# Mutations in a minibinder against a predicted bacterial P-loop kinase

The starting design is a helical minibinder of 87 residues, set against a predicted P-loop-containing kinase from bacteria.

Target sequence: MQFTVVTGMSGSGKSLAMHVLEDIGFYCIDNMPLQLLHKFVDLCMQSGSKLDRVAIAMDIRSGESFEELCGQLMQMKLDQRLDVKVLFLEASDEVILKRYKETRRKHPLDTAYQGSLHDAIAAERVRLNPLRGIASYLIDTSYLSTSQLKEQVKSLYLEKTSDSMMIQLTSFGFKYGATTEADLVFDVRCLPNPYYVKELRPHSGCDACVRDYVMSFPQSRKLLEKLEDLLDFLIPLYVGEGKSQLIIAFGCTGGKHRSVTFAELIGDYLSQKGLCVHKSHRDIQRDRA

Starting binder sequence: SGVLDEIVAEGDEPLFLLYLFFFLMGSDMNEMEREYEEMKNWSPEEKYKASGRVMERHAEANKSERGQIAFELFYNLLMRQYRELLQ

In silico complex, binder last:
């Protein structure tokens, strides 16, 4: 039996993820009380049940015990009759604030923080951190379109050979803060910077002109070879460990040229090897300076 | 809420299945509370029979795909447990 808990930050896209799971054949349950979870799962495992794929949205609201939820999820993961996954959705404070302002909805913690939406979001992030720590899949939705989020959720659940690891390639700019979610982080600021070539400045590492410039240097080509060799060694070890998601991040100063180039090239290399790969470029649209 | 806490604390299986059924059907939870108040002191046999009749009425009134899945799951489990009780 496949069992998925969808959780994460309010305003991060949990409803959209639940709709995708429903569309691909999951029986979806919204906002199940914690007291019901254990018994519901036991009932679904009893002989004669037709439910083989279940998704439950679990939100930690005011006064709920997320330690108890974490404990139940960890206990369920020990049961070999269950294939338990935790999908954790998150977004930056800026994006969540914007989404709530546009809808004029109240945050679940709004009353406890006297109408301060910023404080409510910060408090929710702290309360959810233990759940984030046990997540099987992390998705940062800050810079994903609706269709990109749908495709990522589908890839996690529809195209799987059972126990397949998903590889997330991401790029970022150090000037906007380093990534906090990545398992492997590579700093490519040591490579020649396309910013100083005026014609390349408005383009990104997704464009051939930037890629060809970066890769025209011997040190860039050698670094790519070494990274490919390193990942050929590491990825089987992560798969053997039972890791559900591997996040590989590339950073440069602006997050637009060198980091994007390497995330794209490594992503393509791993995809050509038959691995499940998704790419995201955190800072590609942030700032032209 | 309070009704669910009492059902769980008492281990009242037929009323627990009925509560889950109402939740998944999206039925009026005030009606679930009224059913609980009526049945809470009944015998287990009476609770199983009444819960089955309540599920049948709600499934007949709500023919959505979601409602039919919930009915098939919980009604079959309820009736299997009822038959086991009678042995």
């Amino acid at each position: 039996m496949q069992f998925t808990v969808v959780t994460g930050m309010s305003g991060s896209g949990k409803s959209l993820a639940m709709h995708v799971l429903e569309d691909i054949g999951f029986y979806c349950i919204d906002n199940m009380p914690l007291q019901l979870l254990h018994k519901f799962v036991d009932l679904c495992m009893q002989s004669g049940s037709k439910l083989d794929r279940v998704a439950i949205a679990m939100d930690i609201r005011s006064g709920e015990s997320f330690e108890e939820l974490c404990g139940q999820l960890m206990q369920m993961k020990l049961d070999q009759r269950l294939d338990v996954k935790v999908l954790f959705l998150e977004a930056s404070d800026e994006v969540i604030l914007k989404r709530y302002k546009e809808t004029r909805r109240k945050h679940p913690l709004d009353t406890a923080y006297q109408g301060s939406l910023h404080d409510a979001i910060a408090a929710e992030r702290v309360r959810l951190n233990p759940l984030r720590g046990i997540a099987s899949y992390l998705i940062d939705t800050s810079y994903l379109s609706t269709s990109q989020l749908k495709e990522q959720v589908k890839s996690l659940y529809l195209e799987k050979t059972s126990d397949s690891m998903m590889i997330q390639l991401t790029s970022f700019g150090f000037k906007y803060g380093a990534t906090t979610e990545a398992d492997l982080v590579f700093d490519v600021r040591c490579l020649p910077n396309p910013y100083y070539v005026k014609e390349l400045r408005p383009h990104s590492g997704c464009d051939a002109c930037v890629r060809d410039y970066v890769m025209s240097f011997p040190q860039s080509r050698k670094l790519l070879e070494k990274l490919e060799d390193l990942l050929d060694f590491l990825i089987p070890l992560y798969v053997g460990e039972g890791k559900s998601q591997l996040i590989i991040a590339f950073g440069c100063t602006g997050g637009k040229h060198r980091s994007v180039t390497f995330a794209e090239l490594i992503g393509d290399y791993l995809s050509q090897k038959g691995l499940c790969v998704h790419k995201s470029h955190r800072d590609i649209q942030r700032d032209r300076a | 809420s309070g009704v669910l806490d009492e059902i769980v604390a008492e281990g009242d299986e037929p009323l627990f299945l009925l509560y889950l059924f109402f939740f998944l059907m999206g039925s009026d939870m005030n009606e679930m509370e009224r059913e609980y108040e009526e049945m809470k002191n009944w015998s287990p046999e009476e609770k199983y029979k009444a819960s089955g009749r309540v599920m049948e009425r709600h499934a007949e009134a709500n023919k959505s795909e979601r409602g039919q899945i919930a009915f098939e799951l919980f009604y079959n489990l309820l009736m299997r447990q009822y038959r086991e009780l009678l042995q």

On binder helix 1, L4 rests against target Q35 and L36, and D5 hydrogen-bonds to Q35. Helix 2 lays F16, L17, Y19, L20, F23 and L24 across a largely hydrophobic target surface, while its E13 forms a salt bridge with target K39. Helix 5 adds packing through I69, F74 and L77, and hydrogen bonds through R66 and R80. All structures and binding effects here are predicted by computation, not measured in a laboratory.

1. What does F23N do to the starting design? Predicted binding is greatly reduced. F23, on binder helix 2, lies against target M32 and P33, whereas the mutant cannot be placed reliably on the target. A small, polar asparagine is probably a poor substitute for an aromatic ring on this nonpolar patch.

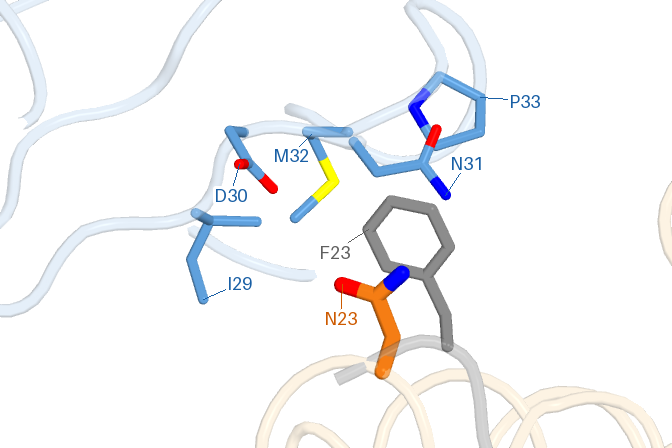
F23N is shown with the old side chain in gray, the new one in orange, and target I29, D30, N31, M32 and P33 in blue. Dashes in these pictures mark polar contacts in a single prediction; the text goes by what most predictions agree on, which may be fewer bonds.

2. How do L20I and R80Y fare together? The mutant scores below the starting design, which is still the running best. Binder L20 originally touches target L36, and binder R80 hydrogen-bonds to target Q46; the new contacts are uncertain. Altered branching at 20 or loss of that bond could be responsible, but the pair cannot be separated.

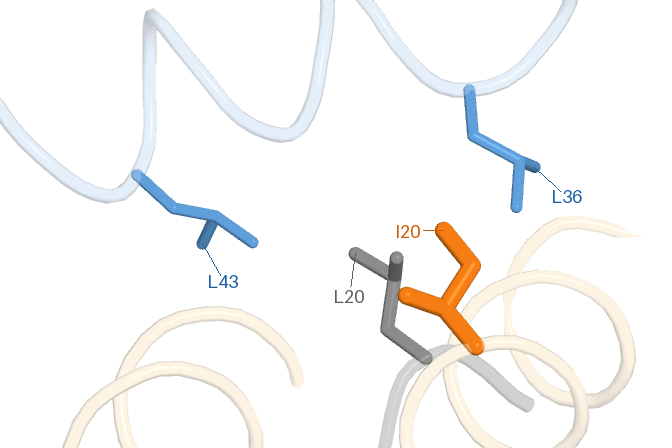
Binder mutation L20I is shown with target L36 and L43.

3. What follows from L24Y, on helix 2? The predicted effect is strongly negative. Binder L24 nestles against target I29 and F40, and no dependable arrangement emerges with tyrosine. The site may lack room for the ring or a partner for its hydroxyl.

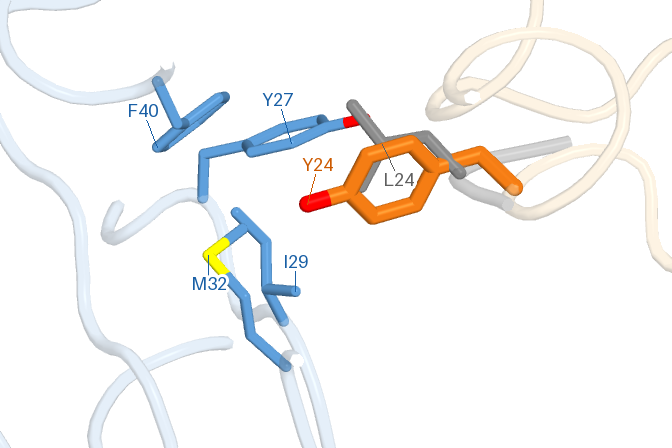
L24Y, laid onto the earlier design's pose, appears with target Y27, I29, M32 and F40.

4. How does L20W compare with the running best? It scores lower. The binder's leucine meets target L36, but how the tryptophan mutant sits is unresolved. Since both side chains are hydrophobic, size or shape is the likelier problem.

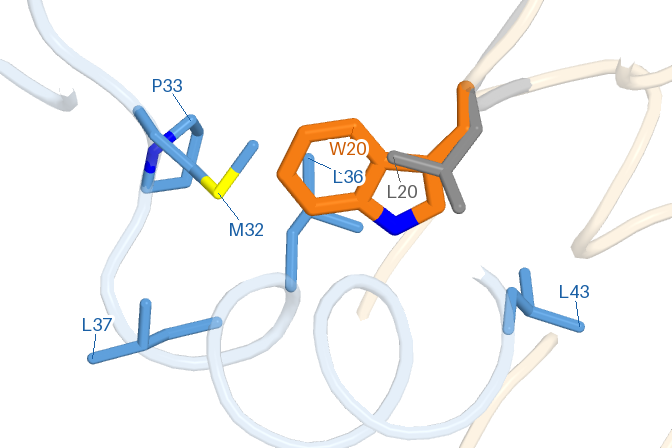
L20W is overlaid on the earlier design's pose beside target M32, P33, L36, L37 and L43.

5. What happens when E13K reverses a charge on helix 2? The mutation is predicted to destabilize the complex. Binder E13 pairs with target K39, and a lysine would presumably turn that attraction into repulsion, although the mutant's placement is too uncertain to show it.

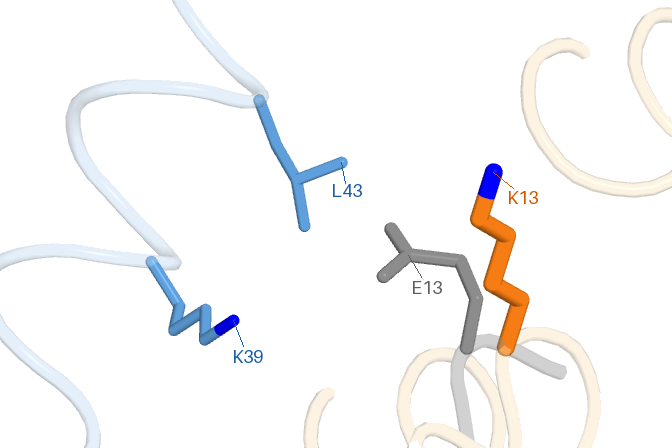
Binder mutation E13K appears beside target K39 and L43.

6. What is the effect of A70V, on helix 5? Predicted binding is improved. Alanine only grazes target Y27, while valine packs against it. The added nonpolar contact seems to outweigh the loss of one between binder L17 and target L43. This mutant becomes the running best.

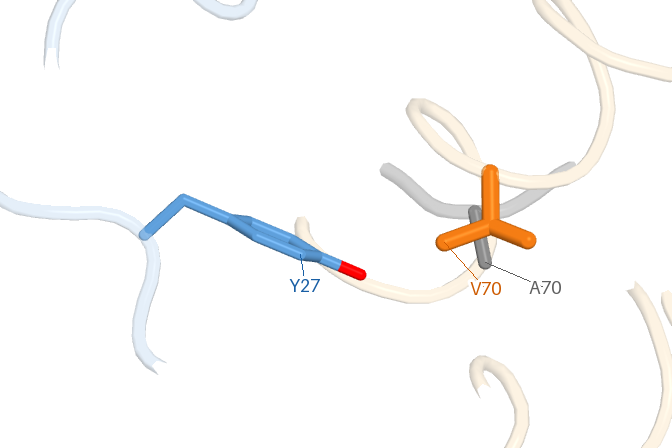
Binder mutation A70V is drawn with target Y27.

7. Where does a mutant adding F16L and L77E rank? It scores far above the running best, and both mutations are carried forward. On helix 2, F16 contacts target L36 and K39, while leucine keeps only K39. On helix 5, glutamate preserves the packing of L77 against target L43 and adds a hydrogen bond to target Q46. A better fit at 16 or the polar contact at 77 might help, but neither mutation is tested alone.

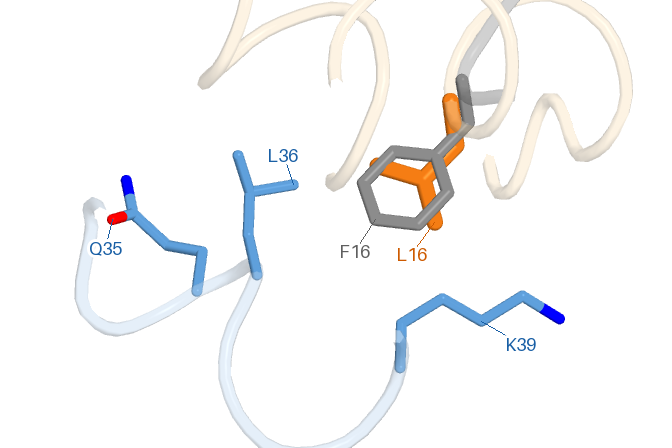
Binder mutation F16L is shown with target Q35, L36 and K39.

8. How does the complex respond to R66W, on helix 5? Predicted binding is essentially unchanged. In the running best, binder R66 lies against target Y27 and hydrogen-bonds to it and to the backbone of target C28. Tryptophan instead packs against target Y27, I29 and L51, and binder I69 gains contact with target K50. New packing may offset the lost bonds, and R66 stays.

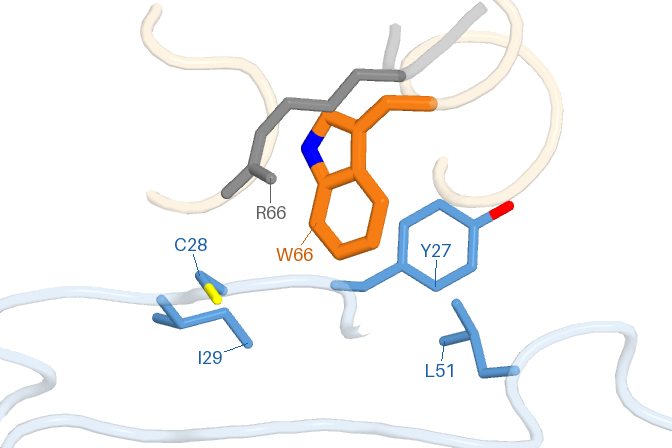
Binder mutation R66W appears with target Y27, C28, I29 and L51.

9. What about R66Y at the same position? It scores about level with the running best and is not kept. Tyrosine gives up the arginine's hydrogen bonds and leans on target Y27 and L51, while binder I69 again reaches target K50. This site appears to accept either polar bonding or aromatic packing.

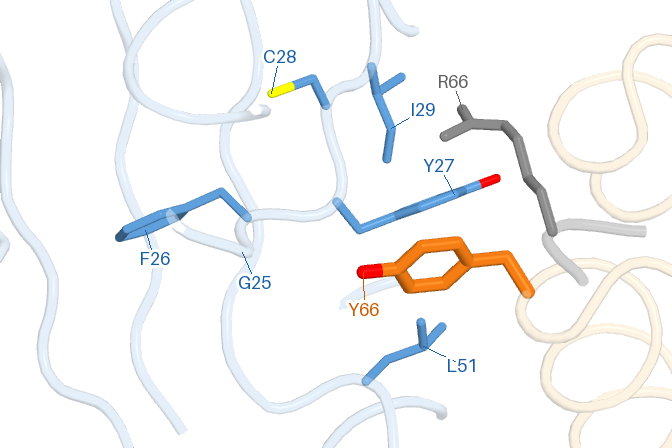
Binder mutation R66Y is drawn among target residues including Y27, C28, I29 and L51.

10. What does F74V do on helix 5? The predicted effect is positive, and the mutation joins the running best. Phenylalanine presses on target L43, which valine hardly reaches, so the local contact does not explain the gain. Elsewhere, binder V8, F23 and L73 pick up contacts with target Q35, L36 and F40, respectively. The smaller side chain may let the rest of the binder settle more closely.

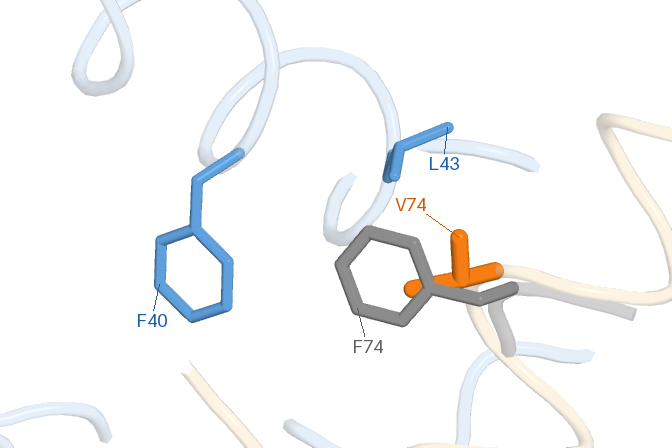
Binder mutation F74V is shown beside target F40 and L43.

11. What comes of combining V8N and V74W? Predicted binding is sharply reduced. On helix 1, asparagine nearly loses the contact that V8 makes with target Q35. Tryptophan at 74 engages target F40 and L43, but binder L73 loses target F40, L43 and C44. Binder L73 gains target L51 instead, and binder L20 gains target K39. The large ring may displace L73, which would fit the F74V result, though V8N could share the blame.

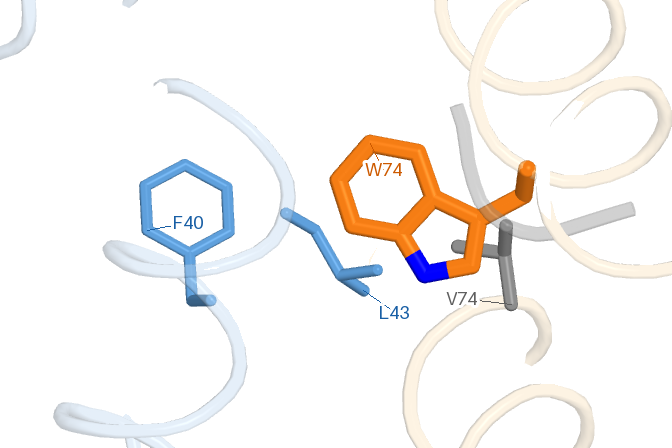
Binder mutation V74W is shown beside target F40 and L43.

12. How does E77Y score? It comes out about even with the running best, so E77 remains. By now, binder E77 touches target L43 without a steady bond to target Q46. Tyrosine contacts both, and also packs against and hydrogen-bonds to target K39. Binder L20 and V74 gain packing too, while binder L73 loses target C44. The extra contacts bring no clear predicted benefit.

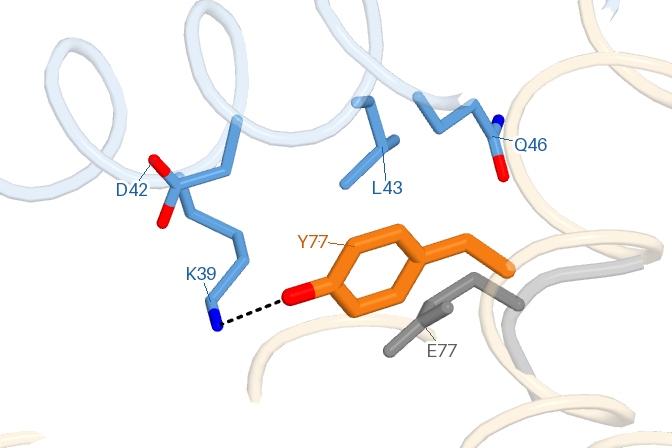
Binder mutation E77Y appears with target K39, D42, L43 and Q46.

13. What is the joint effect of S27L, in a binder loop, and E72D, on helix 5? The predicted effect is neutral, and neither is kept. Binder position 27 makes no lasting target contact with either side chain. The shorter aspartate loses the salt bridge from binder E72 to target K50, suggesting that this bridge contributes little.

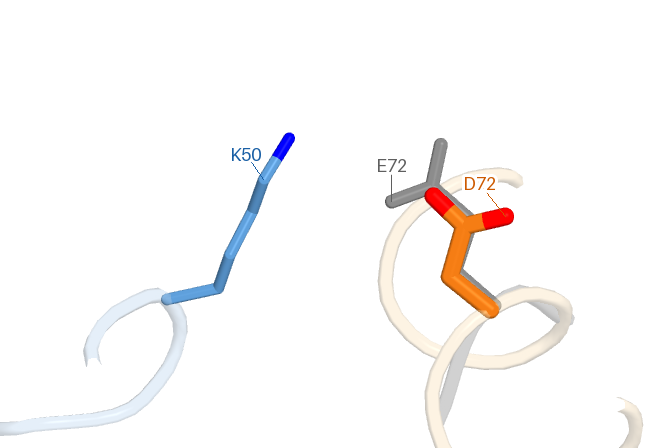
Binder mutation E72D is drawn with target K50.

14. How do E72Q and L73M perform as a pair? Predicted binding hardly moves, so the running best stands. Glutamine also drops the bridge to target K50. Methionine keeps the leucine's contacts with target F40, L43 and C44 and extends to L51. Both mutations may be tolerated, or their effects may cancel.

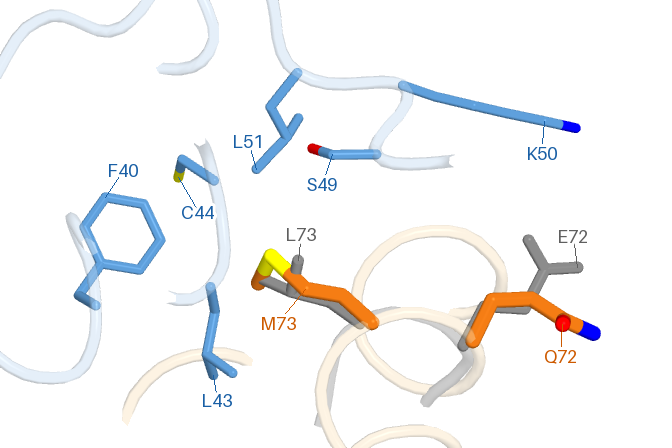
Binder mutations L73M and E72Q appear with target F40, L43, C44, S49, K50 and L51.

15. What happens with L20R, on helix 2? It is predicted to destabilize the complex severely. Binder L20 now sits against target L36 and F40, and the mutant has no trustworthy modelled position. Burying a charge there is probably costly. Together with the earlier mutants at 20, this suggests a need for both the shape and the nonpolar character of leucine.

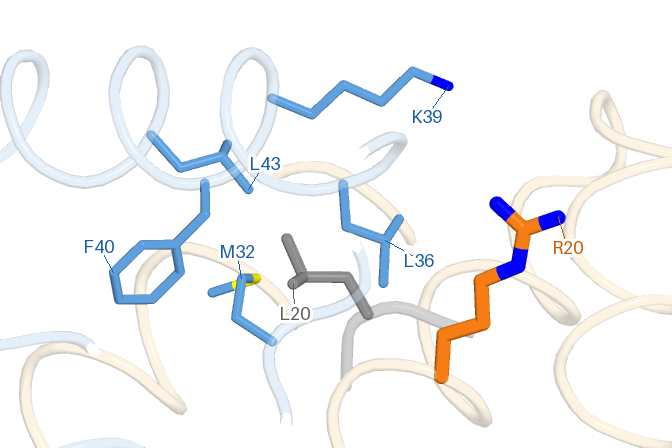
Binder mutation L20R is shown among target M32, L36, K39, F40 and L43.

16. Where does D5H, on helix 1, rank? It roughly ties with the running best and is not adopted. Aspartate hydrogen-bonds to target Q35, whereas histidine finds no consistent partner on the target. That bond appears dispensable.

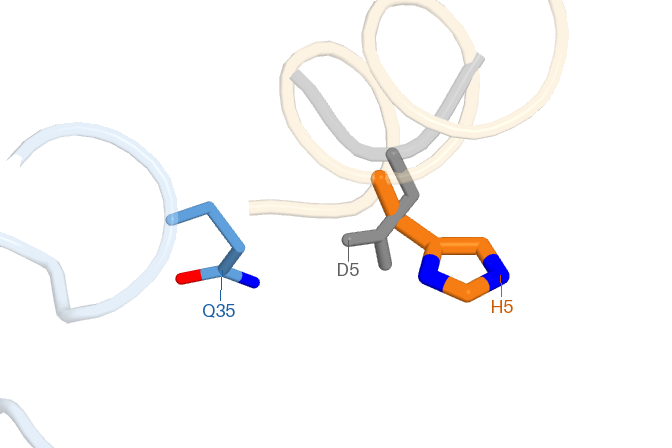
Binder mutation D5H is drawn beside target Q35.

17. What does E77V change? Predicted binding stays about the same, and E77 is retained. Glutamate rests on target L43, while valine only brushes target L43 and Q46. Binder L17 and V74 gain target L43, binder L20 gains target K39, and binder L73 loses target C44. With glutamate, tyrosine and valine scoring alike, position 77 seems permissive.

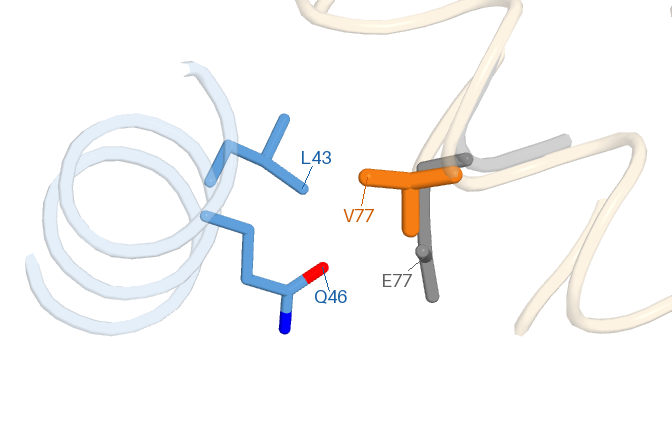
Binder mutation E77V appears with target L43 and Q46.

The best design overall carries F16L, A70V, F74V and L77E. It scores far above the starting design, and its interface is predicted with confidence.

Final binder sequence: SGVLDEIVAEGDEPLLLLYLFFFLMGSDMNEMEREYEEMKNWSPEEKYKASGRVMERHAEANKSERGQIVFELVYNELMRQYRELLQ

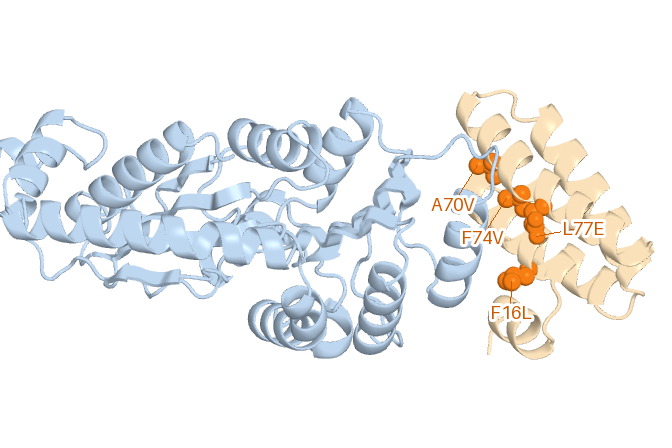
The whole final complex shows the target in pale blue and the binder in pale orange, with side chains that differ from the start as orange spheres.

Against this target, the predictions favor a hydrophobic core on binder helix 2: leucine at 20 against target L36 and F40, phenylalanine at 23 over target M32 and P33, and leucine at 24 against target I29 and F40. Beside that core, they favor an acidic residue at binder position 13, facing target K39. On helix 5, valine is preferred at 70 and 74, with leucine or possibly methionine at 73 covering target F40, L43 and C44. Binder L16 and E77 are favored as a pair, although 77 accepts other side chains, as do 5, 66 and 72.

The predictions argue against a small polar residue at binder position 23, a large ring at 20 or 24, a positive charge at 13 or 20, and probably bulk at 74. Overall, they reward a well-fitted nonpolar core more than added contacts around it.